# Reshaping a minibinder against an Aquitalea DUF1835 protein

The target is a DUF1835 domain-containing protein from Aquitalea. Its site spans helices and loops that mix hydrophobic and charged side chains.

Target sequence: MTQSTVQLLTGPSAAQALRTLLPGDEVLEVVEDFAHGPLADADAIDPQARVAWWNRIWWSMRWLPDIDEAFLKDYWHCRKQLFRVFAQRQPLCLWLGDGAHDRLLLAMVCAHAHASQPLSLVEAGGKVAIQHNGRVAMGMCGQQEIRQLIGTARPVGQAERQHLAAEWEHWQQAPAGWRELHHGQLLQQSADCFDAALLDALRRDGPQAAARLVGGVMAQHVTAFVPDTYLFWRLAMLAEACLVVLTPQADGPPHVALR

The starting minibinder, 85 residues long, is the first running best: KLKEKIKKLMKKLFKKLSKYSSKLKSKDKSFFSGFFFYHFHKYKNAFKKFKNKGDDLSDKELRRIYFLLKFLSEYLEAFLEKAER

Structure prediction before any mutation:
Amino acid sequence: MTQSTVQLLTGPSAAQALRTLLPGDEVLEVVEDFAHGPLADADAIDPQARVAWWNRIWWSMRWLPDIDEAFLKDYWHCRKQLFRVFAQRQPLCLWLGDGAHDRLLLAMVCAHAHASQPLSLVEAGGKVAIQHNGRVAMGMCGQQEIRQLIGTARPVGQAERQHLAAEWEHWQQAPAGWRELHHGQLLQQSADCFDAALLDALRRDGPQAAARLVGGVMAQHVTAFVPDTYLFWRLAMLAEACLVVLTPQADGPPHVALR
Amino acid sequence: KLKEKIKKLMKKLFKKLSKYSSKLKSKDKSFFSGFFFYHFHKYKNAFKKFKNKGDDLSDKELRRIYFLLKFLSEYLEAFLEKAER
Repeated sequence: MTQSTVQLLTGPSAAQALRTLLPGDEVLEVVEDFAHGPLADADAIDPQARVAWWNRIWWSMRWLPDIDEAFLKDYWHCRKQLFRVFAQRQPLCLWLGDGAHDRLLLAMVCAHAHASQPLSLVEAGGKVAIQHNGRVAMGMCGQQEIRQLIGTARPVGQAERQHLAAEWEHWQQAPAGWRELHHGQLLQQSADCFDAALLDALRRDGPQAAARLVGGVMAQHVTAFVPDTYLFWRLAMLAEACLVVLTPQADGPPHVALR
Repeated sequence: KLKEKIKKLMKKLFKKLSKYSSKLKSKDKSFFSGFFFYHFHKYKNAFKKFKNKGDDLSDKELRRIYFLLKFLSEYLEAFLEKAER
């Protein structure tokens, strides 16, 4: 009873709200996104393939100075702290939105947590008024939402832990690509599942700054919570496939047009 | 010259944010804050660095800050335009 609970979640705004509202608890902000890319070694101490994937993502955005270094520093820090939490069997509470990235995070935690380590979770879906296309991400939650969700934590029972751990092992072996959560079930999507949306927006709006294209697709895309970094990687792949042209700019982000 | 371009971008960005913030209802404000602060937070170090140390920054550092803020400005304009529809 002497250990505080570690609070684990995605989103800097939600993490800051938790630090304010639960000042006695350690808050770990997740710097990872299991909705995309290879997972086979993603929870290993030395995740060579997962790091190579993140380096590929950041290479596609190399025109943006120094952001990859800042990301990787936080990435390694988060992992180091999370492995400490597992090793010390500290009580752990996960805060989940409706996205595949949160479901897979829970699955990974269940695969690693010792049976004696207390696990609980807070589920935001259906409990807060904010939403995007009927879904909520923890990144959308601020202090009002966090206050509404405090006290709703529930334990993760042993049978649920075993099911989720098996789910994590399954998805570690599945093809790399995009993972979507649909009516409580994880679905495999191809890596190019957003390419049509990018191309359709270019057909509709014509040549533009790549940042404008990505921002617009993110705001209106039905699949919640696709990160801008993933869409920039897709634009790089479309350019490699000669379907778009990315034109460097001397004083800003690249411009993109249909080929 | 580059410092003035950065000041102009920051002023434009704050004006845009202030306009959208004043028009958002509580529900929309929470949604906007969640998506916006996630992405804006990634780039806010550049914003703070210029504001706190701008007179001491080299031309190379100022170019980096300008690129980050220009990217953020274009990204957020598109996001906010589409999110309002």

All structures and binding outcomes here are computed estimates, and none has been measured.

## 1. Lys42Glu

Relative to the running best, is the Lys42Glu mutant a tighter or a looser binder?

Looser, by prediction, so the swap is dropped. Binder Lys42 has no steady target contact and the mutant cannot be placed reliably, so contacts do not explain the loss. Repulsion from the target's nearby Asp228 is one possibility.

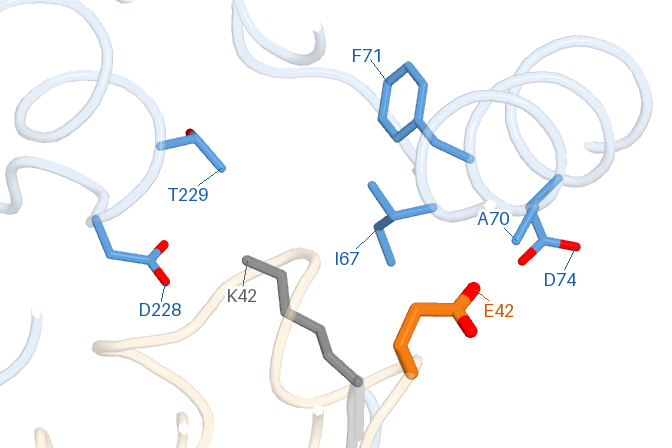
Lys42Glu near target Ile67, Asp74 and Asp228, with the old side chain gray, the new one orange and target residues blue. Only one of the repeated predictions is pictured each time, with dashes for its possible hydrogen bonds; the text counts only contacts that most of the models share.

## 2. Phe31Gly

Which better describes Phe31Gly: a stronger binder or a weaker one?

Neither; predicted binding is about the same, and the running best stays. In the binder's second helix, Phe31 rests against target His132, whereas glycine only grazes Ile130, Gln131 and Met140. The binder shifts, and its Tyr38 gains contacts with target His101, Ala137 and Gly139, which may compensate.

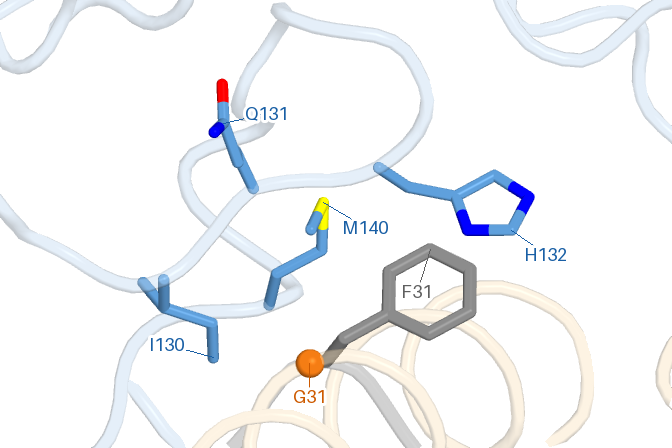
Phe31Gly beside target Ile130, Gln131, His132 and Met140.

## 3. Gly34Val and Ala78Glu

Do Gly34Val and Ala78Glu make a better, worse or equivalent binder?

A worse one, as modelled, so neither is kept. Binder Gly34 skims target Gly139 and Met140, while Ala78, in the third helix, sits against target Arg212. The mutant has no dependable placement. Either larger side chain could crowd the interface, but their effects cannot be separated.

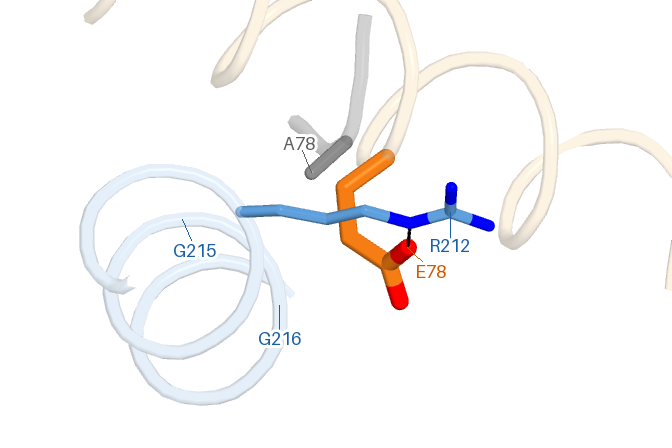
Ala78Glu beside target Arg212, Gly215 and Gly216.

## 4. Phe31Leu and Tyr43Phe

Say we put Phe31Leu and Tyr43Phe into the binder. Gain, loss or no real change?

No real change is predicted, and the running best stands. Leucine keeps the contact with target His132. Without its hydroxyl, binder residue 43 loses its hold on target Ile67, and binder Phe71 leaves target Pro253. Both contacts appear dispensable in this mutant.

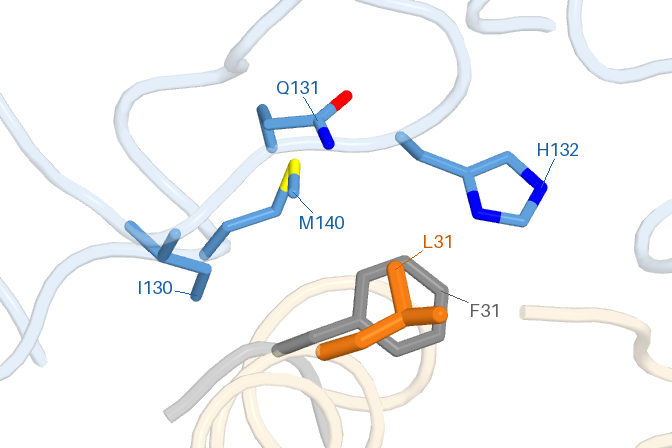
Phe31Leu with target Ile130, Gln131, His132 and Met140.

## 5. Leu68Trp

Does Leu68Trp bind more tightly or more loosely than the running best?

Neither; computed affinity roughly matches, so leucine stays. Binder Leu68 lies against the target loop at Leu64 and Pro65. Tryptophan touches Leu64 and Ile67 and hydrogen-bonds to the Pro65 backbone. The loop seems to accommodate the large ring without rewarding it.

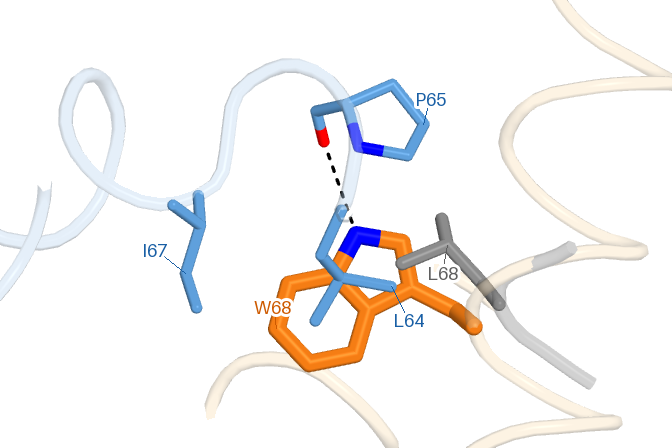
Leu68Trp beside target Leu64, Pro65 and Ile67.

## 6. Lys70Glu

Is the Lys70Glu mutant a stronger binder or a weaker one?

A weaker one, by prediction, and it is set aside. Binder Lys70 forms a salt bridge with target Asp251 and lies along Gly252 and Pro253. With glutamate, no trustworthy bound arrangement emerges. The reversal plausibly turns attraction to Asp251 into repulsion.

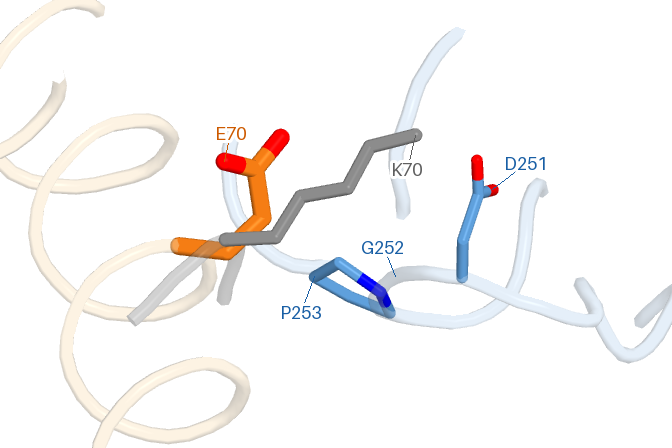
Lys70Glu beside target Asp251, Gly252 and Pro253.

## 7. Phe31Gly and Arg64Gln

How does Phe31Gly with Arg64Gln rate: better, worse or equivalent?

About equivalent in the model, so neither carries forward. Binder Gly31 has no steady partner. Gln64 keeps arginine's contact with target Pro65 and replaces its salt bridge to Asp66 with a hydrogen bond, suggesting that a neutral polar group can serve here.

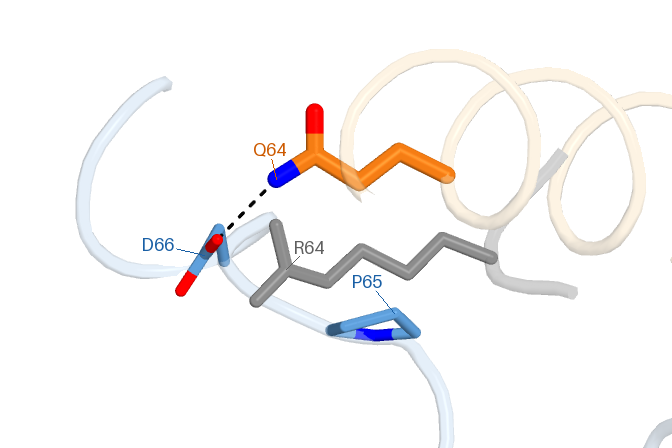
Arg64Gln beside target Pro65 and Asp66.

## 8. Phe31His and Lys70Leu

Suppose the binder carries Phe31His and Lys70Leu. Gain, loss or no real change?

A predicted loss, and both are dropped. The original residues meet target His132 and the Asp251 loop, respectively; the mutant's placement is uncertain. Since position 31 tolerates other swaps, losing the lysine's salt bridge is the likelier cause, though histidine may contribute.

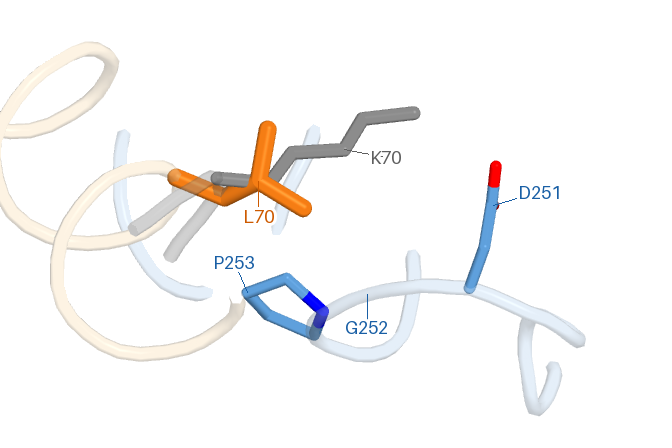
Lys70Leu with target Asp251, Gly252 and Pro253.

## 9. Gly34Ala and His41Ser

Is the mutant with Gly34Ala and His41Ser tighter or looser than the running best?

Tighter, as computed, and it becomes the running best. Where binder Gly34 only brushes the target, alanine's methyl group nestles against Ile130 and Met140. Binder Ser41 retains histidine's contact with target Pro12. The binder also shifts, bringing its Phe31 and Phe32 onto target Val222. A snugger hydrophobic fit and alanine's preference for helices may help, but neither swap is tested alone.

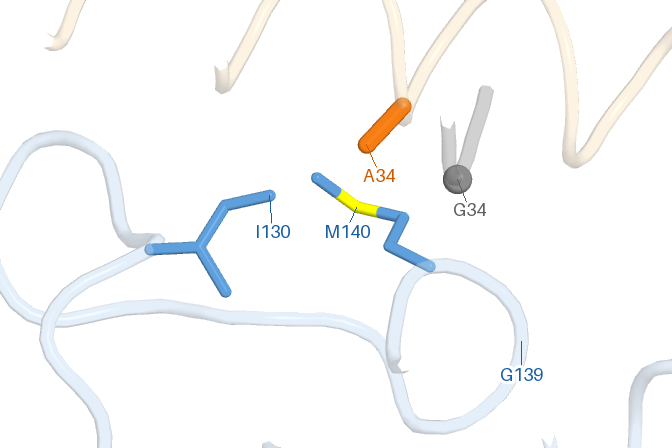
Gly34Ala beside target Ile130, Gly139 and Met140.

## 10. Tyr38Val and Glu81Gln

Which describes Tyr38Val with Glu81Gln: stronger or weaker?

Far weaker, by prediction, so the pair is discarded. Binder Tyr38 covers target Ala137, Gly139 and Met140, and binder Glu81 pairs with target Arg212. The mutant cannot be positioned with confidence. Valine lacks the ring's reach and glutamine lacks the charge, so either could be responsible.

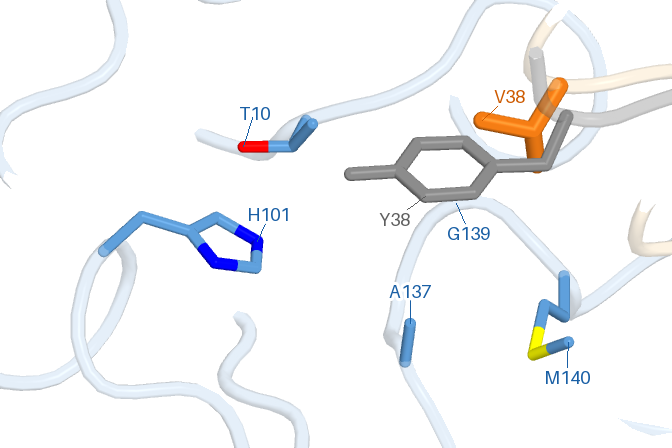
Tyr38Val near target His101, Ala137, Gly139 and Met140.

## 11. His39Leu and Glu74Gly

Is a binder with His39Leu and Glu74Gly better, worse or equivalent?

Worse, as modelled, and the running best holds. Binder Leu39 keeps histidine's contact with target Met218 but loses Pro227. Binder Glu74 touches target Ala209 and forms a salt bridge with Arg212, whereas glycine hardly reaches the surface. The lost charge pair and a more flexible helix may outweigh gains elsewhere, including a hydrogen bond from binder Tyr75 to target Asp228, but the blame could be shared.

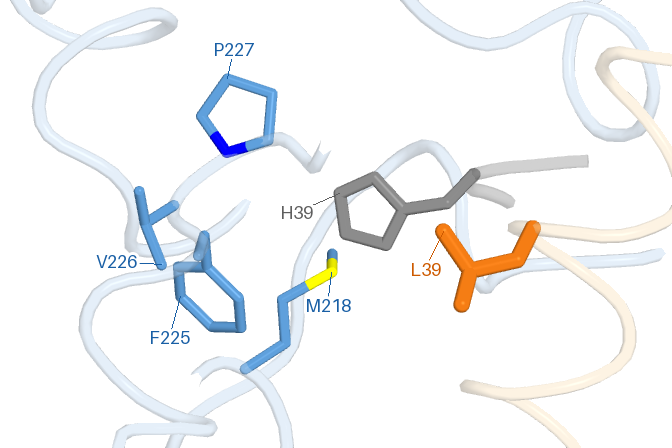
His39Leu near target Met218, Phe225, Val226 and Pro227.

## 12. Tyr38Asn and Lys42Glu

Say we introduce Tyr38Asn and Lys42Glu. Does binding gain, lose or hold steady?

A large loss is predicted, and neither is kept. In the running best, Lys42 leans on target Trp58 and Thr229 and forms a salt bridge with Asp228. Glutamate would probably repel that aspartate, while asparagine offers less surface than tyrosine to the target's Met140 patch. The mutant has no reliable bound model to confirm either idea.

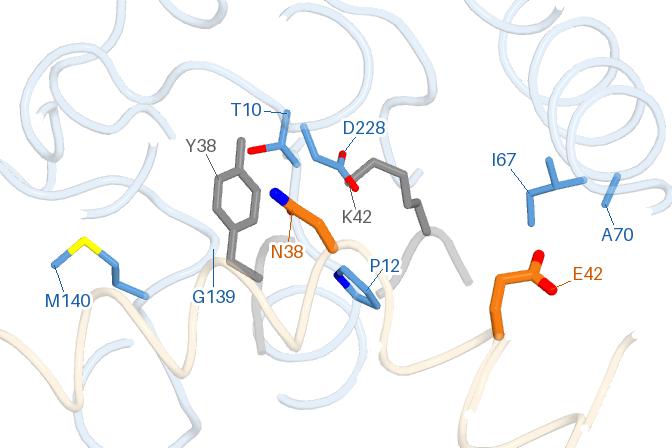
Tyr38Asn and Lys42Glu near target Pro12, Ile67, Met140 and Asp228.

## 13. Phe32Leu

Compared with the running best, is Phe32Leu tighter or looser?

Far tighter, by prediction, and it becomes the running best. Binder Phe32 touches target Val222, yet leucine has no steady contact, so local packing does not explain the gain. Elsewhere, binder Lys27, Ser30 and Phe35 pick up target His132, Ile130 and Asp228, respectively, while binder Phe31 and Ala34 shed contacts. The smaller side chain may let the helix settle more favorably.

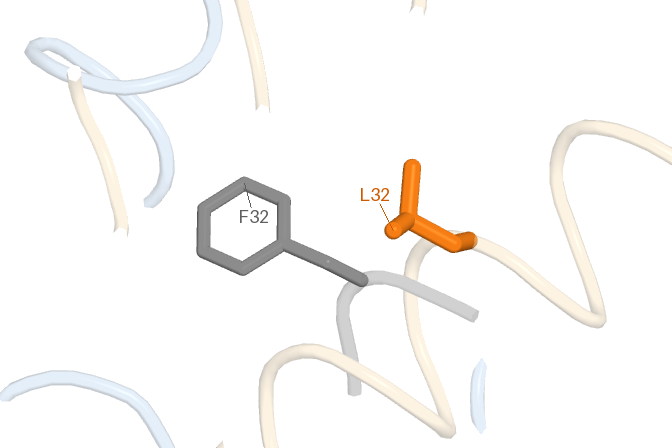
Phe32Leu, with the old binder laid onto the new pose and no target residue close enough to draw.

## 14. Phe35Trp and Phe37Tyr

Do Phe35Trp and Phe37Tyr give a stronger binder or a weaker one?

A weaker one, as computed, so both phenylalanines stay. Binder Trp35 keeps target Met218 and trades Asp228 for Met140 and Val222, hydrogen-bonding to the latter's backbone. Binder Tyr37 loses phenylalanine's contacts with target Pro12, Ser13 and Gln16, and binder Lys82 loses its salt bridge to target Asp205. Either enlarged side chain might disturb the fit.

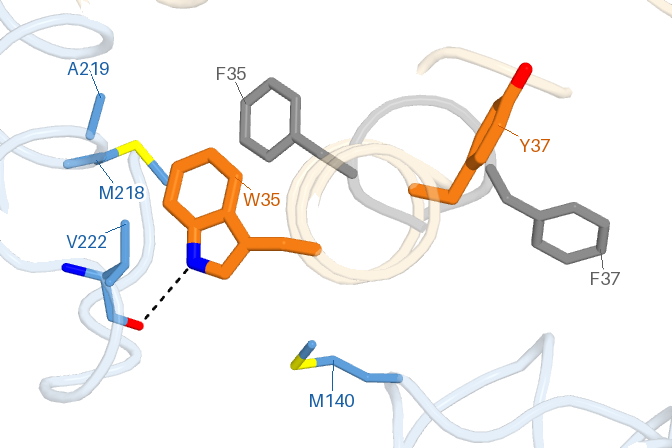
Phe35Trp and Phe37Tyr near target Met140, Met218, Ala219 and Val222, with the old binder laid onto the new pose.

## What does this target want from a binder?

The best design carries Phe32Leu, Gly34Ala and His41Ser, and is predicted to bind far better than the start.

Final sequence: KLKEKIKKLMKKLFKKLSKYSSKLKSKDKSFLSAFFFYHFSKYKNAFKKFKNKGDDLSDKELRRIYFLLKFLSEYLEAFLEKAER

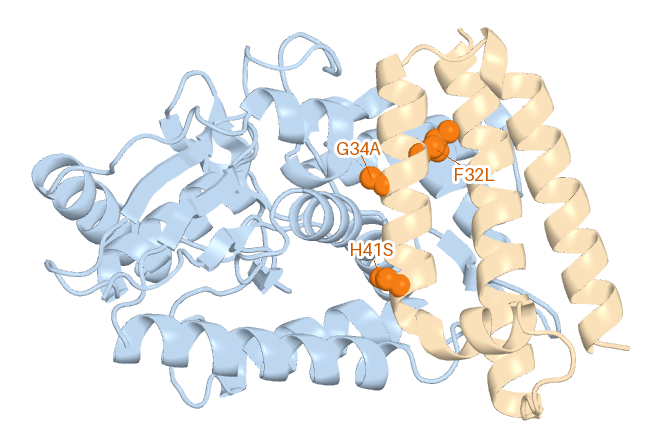
The final complex, with the target pale blue, the binder pale orange and side chains that differ from the start as orange spheres.

The predictions favor two binder helices rich in aromatic side chains. In the second helix, Phe35 meets target Met218, while Phe37 and Tyr38 meet target Pro12. In the third, Phe71 sits among target Met61, Trp63 and Phe232, flanked by binder Phe67 and Tyr75, though no swap tests these three.

Complementary charges surround this core. The favored binder keeps lysine at 42, 70 and 82, and glutamate at 74, 77 and 81 near target Arg212. It has leucine at 32, and alanine at 34 together with serine at 41. Binder positions 31, 43, 64 and 68 tolerate some variation in the starting design.

The predictions argue against glutamate at 42 or 70. Less certainly, because the swaps come in pairs, they also disfavor shrinking Tyr38, removing charge at 70, 74 or 81, going beyond alanine's size at 34 or 78, and enlarging the phenylalanines at 35 and 37.